The target is a nuclear transport factor 2 family protein from a Chloroflexota bacterium. Its binding site consists largely of loops, which offer hydrophobic side chains, exposed backbone and a pair of aspartates.

Target sequence: MTQTNMVTVLDHIHAMRRRDFDDIPHRLHPDVVHQGVLDDLICVDRDQVLGNMLGSLETTEFGIERLELIDAGERVVVGLGGPRFRDVPYVPLLGQIYIVYTLRDDRIVRMDDYLTRAEALTAAGATSPDWI

Starting minibinder, 94 residues: EEEEEEEEEDGDDALLYFLSDDEKLDVLEKLFKVFKKNSGDPHPSWQLKFHMARIMSALSLDTAKEFYEKYSKDANPVELKALKSIFAYKLKHA

Predicted structure:
Amino acid sequence: MTQTNMVTVLDHIHAMRRRDFDDIPHRLHPDVVHQGVLDDLICVDRDQVLGNMLGSLETTEFGIERLELIDAGERVVVGLGGPRFRDVPYVPLLGQIYIVYTLRDDRIVRMDDYLTRAEALTAAGATSPDWI
Amino acid sequence: EEEEEEEEEDGDDALLYFLSDDEKLDVLEKLFKVFKKNSGDPHPSWQLKFHMARIMSALSLDTAKEFYEKYSKDANPVELKALKSIFAYKLKHA
């Protein structure tokens, strides 16, 4: 079960990296929502989630420079590099976005964004990673 | 010996820690300038708002207030909503 959830999230991330717009919807639950870091940065239904994913992929030179996946049972914590924007020096801003994926019926039903790894792990109820 | 393999997990956050408020503010102003150029397209603004929130969170409250007041004065409705959102995030997490 948890291995299946990890594979589902990994396959989703691979579809995003490939910009495979036809494949991306297949792993999203009909009730999927996405809560960004800011309260008003929210997608409240599947159409908004898909619109945000597709729009972000079409309008940014987004690369995944680092990828972490942490199994938390029905949740998967993912850390990935943020997008690059022209004319903005990102050296002081280099850091990962942390997303907690919640799965139901083998599909992603919820994504919640966090600024830090610790916040994401706490939100996911994650057990001890191999860091101490 | 594995203690010597320093995990640079905090490198990005450490960079923000060592920047002065003035240096952080300079980056925030540059991000907001990019946001203004793209304010008619909501999808690029999602990512820009994330990064502006990150910098805003690291500023002193006084500097965050100065930024907010300076840029909200002539902001259009989309810009003002973004400024209010990142400032509210700062106040919530101050």

All structures and outcomes here are computed, and none has been checked by experiment.

At the start, the binder's fourth helix supplies much of the interface: Trp46 lies against target His34, Gly36, Leu41, Ile42, Cys43 and Asn52, and Phe50 against target Val37, Ile97 and Leu115. Each trial edits the best binder so far, called the parent sequence, and only improvements are carried forward.

## Trial 1

What does D12N+W46A do? It is predicted to diminish binding. In the parent sequence, loop residue Asp12 hydrogen-bonds to the backbone of target Gly95, and Trp46 covers a broad patch. The variant cannot be placed reliably. Losing the large indole ring is a plausible cause, though the edits are not separated.

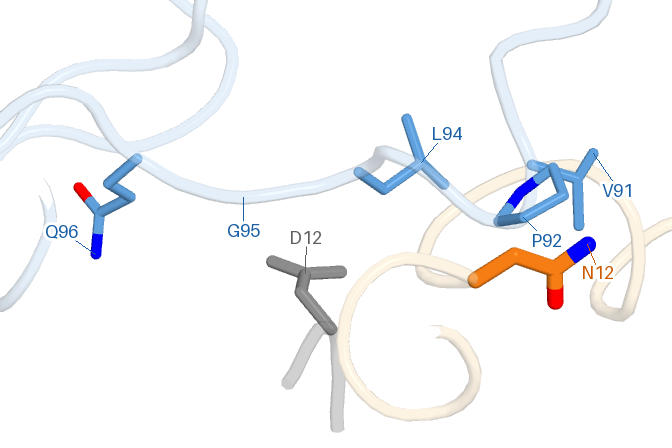
D12N, with the variant overlaid on the earlier pose, shows the old side chain in gray, the new in orange, and target residues including Leu94 and Gly95 in blue. These views use one predicted model apiece and draw its polar contacts as dashes; the discussion ignores those that don't recur across predictions.

## Trial 2

How does E7Q+L16T+L19R fare? It is predicted to be harmless, but brings no gain. Binder positions 7 and 19 make no lasting contact before or after. As the pose shifts, Thr16 in the second helix meets target Leu94 while binder Asp12 leaves it, possibly an even trade.

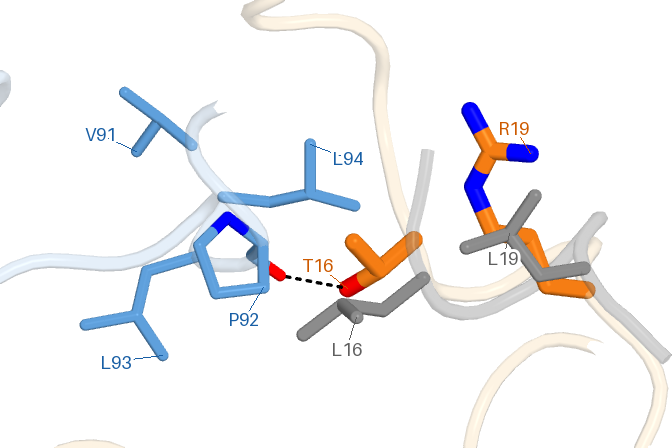
L16T+L19R near target Leu93 and Leu94, with the old binder overlaid on the new pose.

## Trial 3

What follows from A53L+S85P? The pair is predicted to be harmful. Leu53 reaches target Val37, Leu38 and Leu115, where alanine only grazed Leu38, but Pro85 loses serine's hydrogen bond to target Asp40. Proline may also strain the binder's sixth helix, outweighing the added packing.

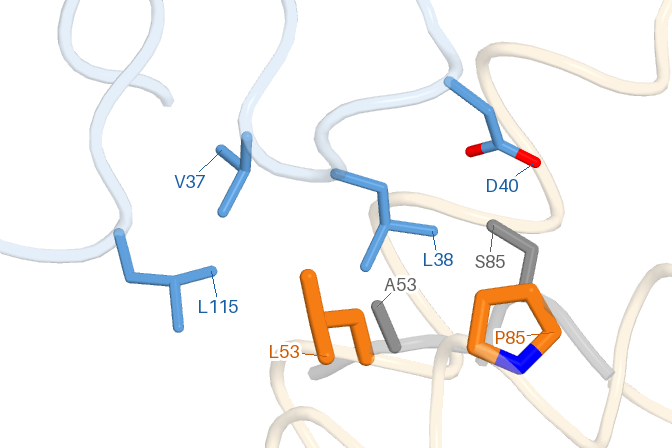
A53L+S85P beside target Val37, Leu38, Asp40 and Leu115.

## Trial 4

How does L15Q+W46L+L48E compare? Predicted binding diminishes. In the parent sequence, Leu15 rests on target Pro92 and Leu48 on target Phe85. Both leucines become polar while Trp46 shrinks, and no dependable pose emerges. Lost hydrophobic surface is a likely explanation.

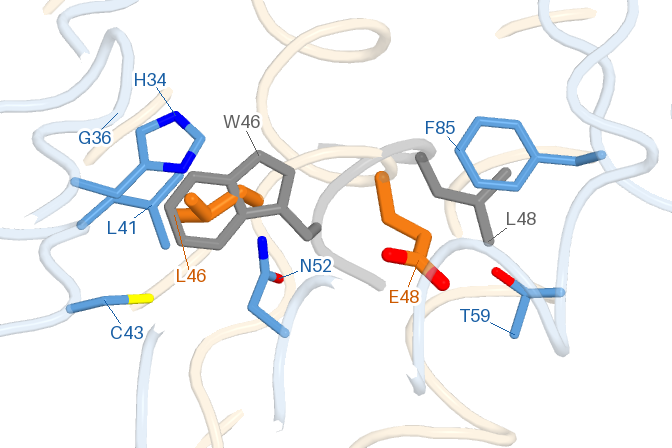
W46L+L48E with target His34, Leu41, Cys43 and Phe85.

## Trial 5

Does L19F+H43R make a difference? Predicted binding is essentially unchanged. Loop residue Phe19 finds target Pro92 and Leu93, where leucine had no stable partner. Arg43 exchanges histidine's contacts with target Gly51, Asn52 and Gly55 for a salt bridge to target Glu58. Gains and losses may cancel.

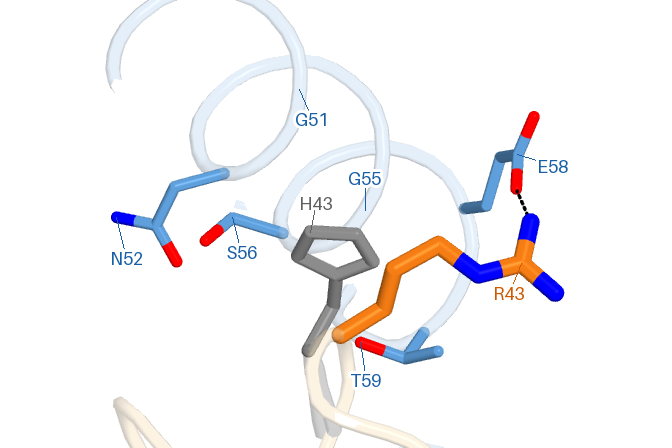
H43R alongside target Gly51, Asn52, Gly55 and Glu58.

## Trial 6

What happens with W46S+H51Y? These edits are predicted to diminish binding. Tyr51 retains histidine's contact with target Phe85, adds target Leu93 and hydrogen-bonds to the backbone of target Pro83. Ser46, however, merely brushes target Leu41. The new contacts apparently cannot replace tryptophan's broad packing.

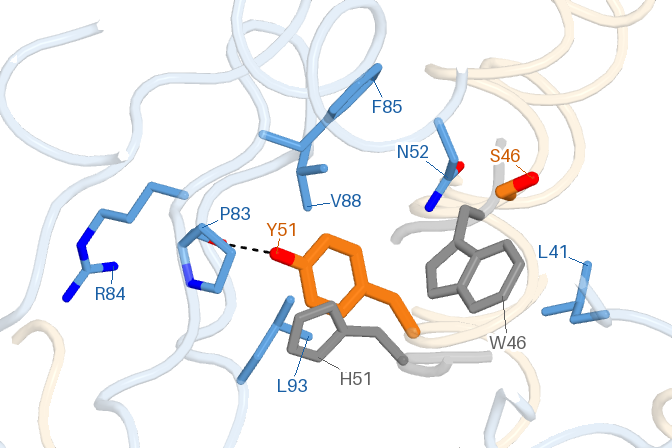
W46S+H51Y with target Leu41, Pro83, Phe85 and Leu93.

## Trial 7

What is the effect of K49M+R54V? It is predicted to be harmful. Met49 lies against target Leu38 and Leu41, as lysine did. Val54 touches target Leu115 but cannot make arginine's hydrogen bond to the backbone of target Gln96, and the binder shifts. That bond may help hold the helix in position.

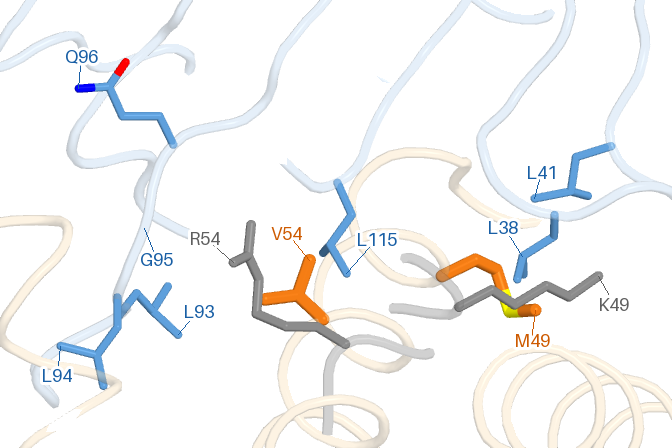
K49M+R54V near target Leu38, Leu41, Gln96 and Leu115.

## Trial 8

Where does D12N+W46A+Q47F lead? It is predicted to diminish binding sharply. The edits of trial 1 return, along with a replacement for Gln47, which sits against target Phe85. Again there is no trustworthy pose, so contacts cannot show what phenylalanine contributes.

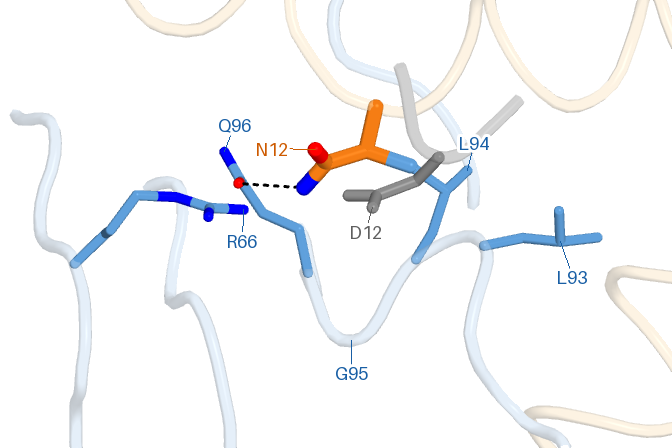
D12N with target Leu94, Gly95 and Gln96.

## Trial 9

What about D12V+H43Q+S85R? The combination is predicted to be very harmful. The original residues hydrogen-bond to the target at Gly95, Gly51 and Asp40, respectively. Disturbing these scattered attachments together may explain why the variant has no reliable placement.

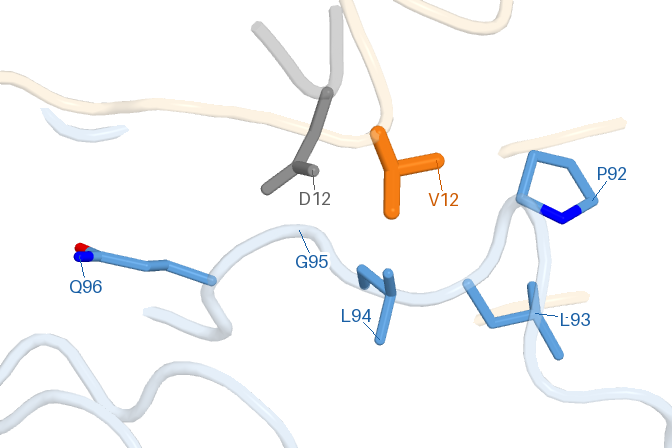
D12V near the target loop from Pro92 to Gln96.

## Trial 10

How does L31F+P44I+H51E turn out? It is predicted to boost binding and becomes the parent sequence. In the third helix, Phe31 trades leucine's contact with target Val88 for target Phe85 and Val91. Ile44 touches target Thr59 as proline did, while Glu51 gives up histidine's contact with target Phe85. The pose shifts, and binder Lys49 gains a salt bridge to target Asp40. An aromatic ring at 31 plausibly suits the hydrophobic target loop, but no edit can take sole credit.

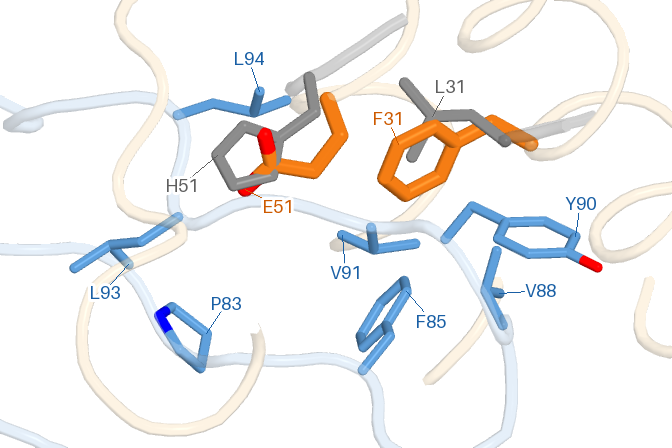
L31F+H51E beside target Phe85, Val88 and Val91.

## Trial 11

What comes of K49E+F50H+E51K? The set is predicted to be harmful. Glu49 replaces the salt bridge with a negative charge close to target Asp40. His50 gains a hydrogen bond to the backbone of target Val37 but loses target Leu115, and Lys51 scarcely reaches the target. Charge repulsion and a more polar residue on a hydrophobic patch could both contribute.

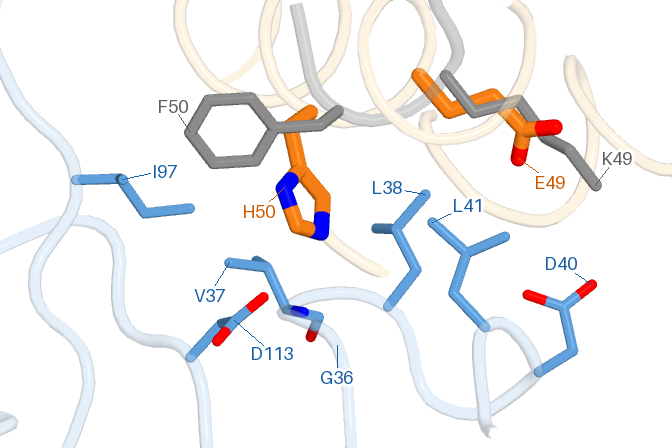
K49E+F50H with target Val37, Asp40 and Ile97.

## Trial 12

How does the design respond to D12N+K30F+W46A? Predicted binding diminishes greatly, and the variant's pose is uncertain. In the parent sequence, Asp12 now only skims the target and Lys30 has no persistent contact, whereas Trp46 remains extensively packed. Its removal is therefore the leading suspect.

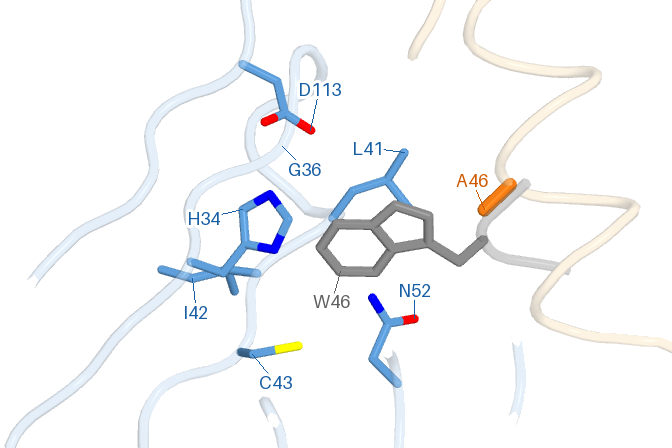
W46A among target His34, Gly36, Leu41, Ile42 and Cys43.

## Trial 13

What does E6V+K30Y bring? The pair is predicted to be helpful and is carried forward. Position 6, in the first helix, stays out of contact. Unlike the lysine it replaces, Tyr30 lies against target Tyr90 and hydrogen-bonds to the backbone of target Val91. In the shifted pose, binder Phe31 and Val34 also meet Tyr90. This cluster probably explains the gain, although K30Y is not tested alone.

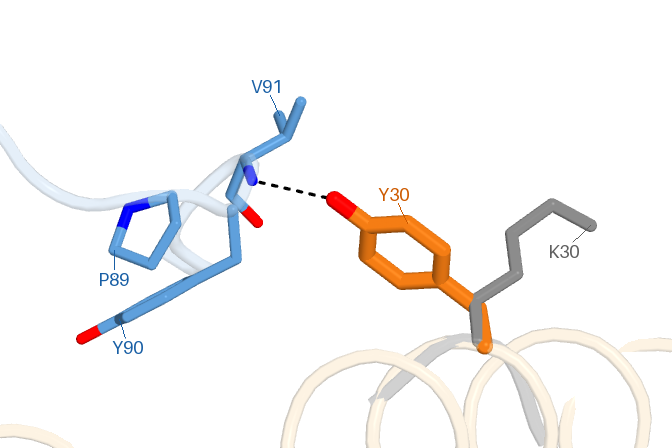
K30Y beside target Pro89, Tyr90 and Val91, with the old binder overlaid on the new pose.

## Trial 14

What results from F50M+H93F? It is predicted to boost binding, and both edits join the parent sequence. Met50 keeps target Val37 and Ile97 but lets go of target Leu115. In the sixth helix, Phe93 settles against target Glu119, which histidine hardly reached. Flexible methionine may fit better, or the ring may cover glutamate's nonpolar stem. Contacts are also lost elsewhere, including binder Asp10's salt bridge to target Arg66, so the explanation is incomplete.

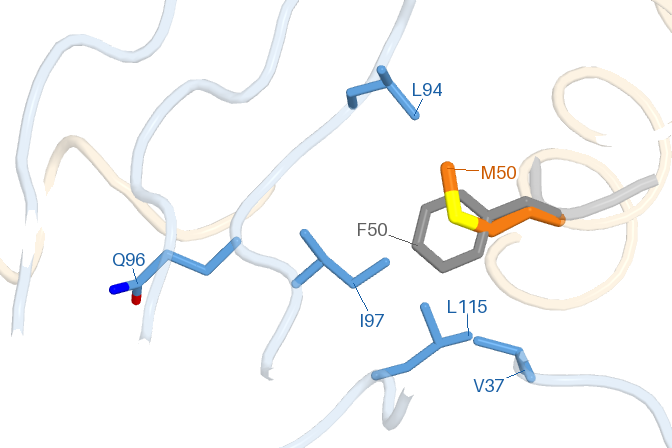
F50M with target Val37, Ile97 and Leu115.

## Trial 15

How does F31Y+F93H perform? It is predicted to diminish binding. Tyr31 keeps target Leu93 but loses target Tyr90, while His93 swaps packing for a hydrogen bond to target Glu119. The binder moves, breaking the bond from its Tyr30 to target Val91. The added hydroxyl may unsettle the aromatic cluster, though the reversal at 93 could also matter.

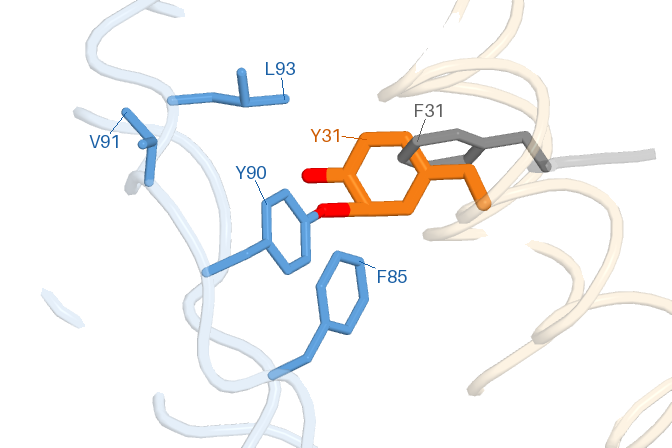
F31Y near target Tyr90, Val91 and Leu93.

## Trial 16

What does L48Y+K81R change? It is predicted to be very harmful. Tyr48 meets target Val88 instead of Tyr90, and Arg81 in the sixth helix largely loses lysine's contact with target Asp40. As the pose shifts, binder Phe31 also leaves target Tyr90, and binder Tyr30 loses its hydrogen bond. Tyrosine may be too bulky for leucine's place in the cluster.

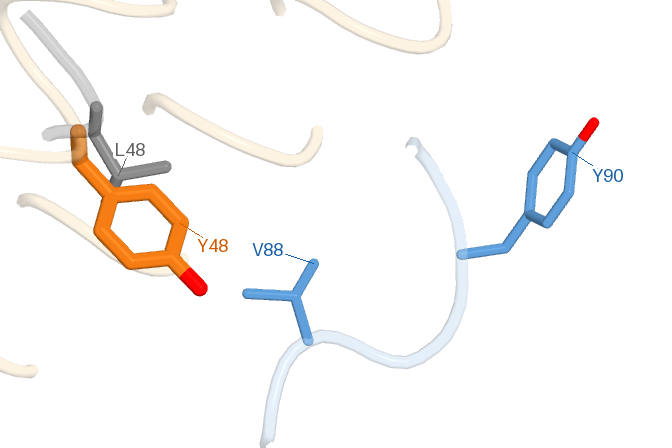
L48Y with target Val88 and Tyr90.

## What this target wants

The best design comes from trial 14. It carries E6V+K30Y+L31F+P44I+F50M+H51E+H93F and is predicted to bind far better than the start, with a confidently modelled interface.

Final sequence: EEEEEVEEEDGDDALLYFLSDDEKLDVLEYFFKVFKKNSGDPHISWQLKMEMARIMSALSLDTAKEFYEKYSKDANPVELKALKSIFAYKLKFA

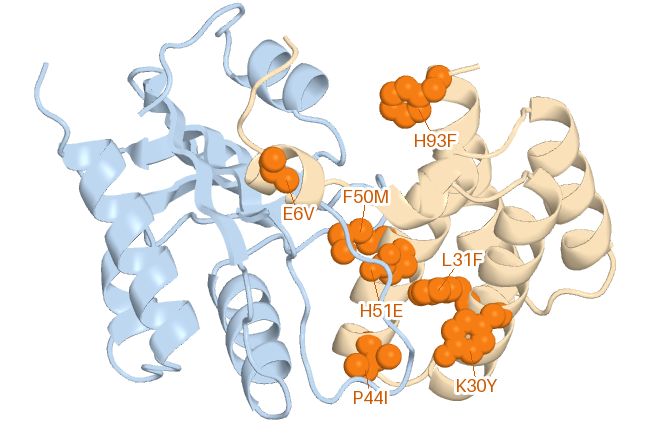
The final complex, with the target in pale blue, the binder in pale orange and side chains that differ from the start as orange spheres.

The predictions favor a large aromatic anchor at binder position 46: every variant lacking Trp46 fares worse, though each has other edits too. They also favor a cluster around target Tyr90, made of binder Tyr30, which adds a hydrogen bond to the target backbone, and nonpolar Phe31 and Leu48. Hydrophobic residues complete the packing, with Ile44 on target Pro89, Met50 on target Val37 and Ile97, and Phe93 on target Glu119.

Among polar contacts, the favored design keeps positive Lys49 and hydrogen-bonding Ser85 beside target Asp40, and the long Arg54 reaching the backbone of target Gln96. As far as combined edits can show, the predictions argue against shrinking binder position 46, a negative charge at 49, proline at 85, valine at 54, and tyrosine at 31 or 48.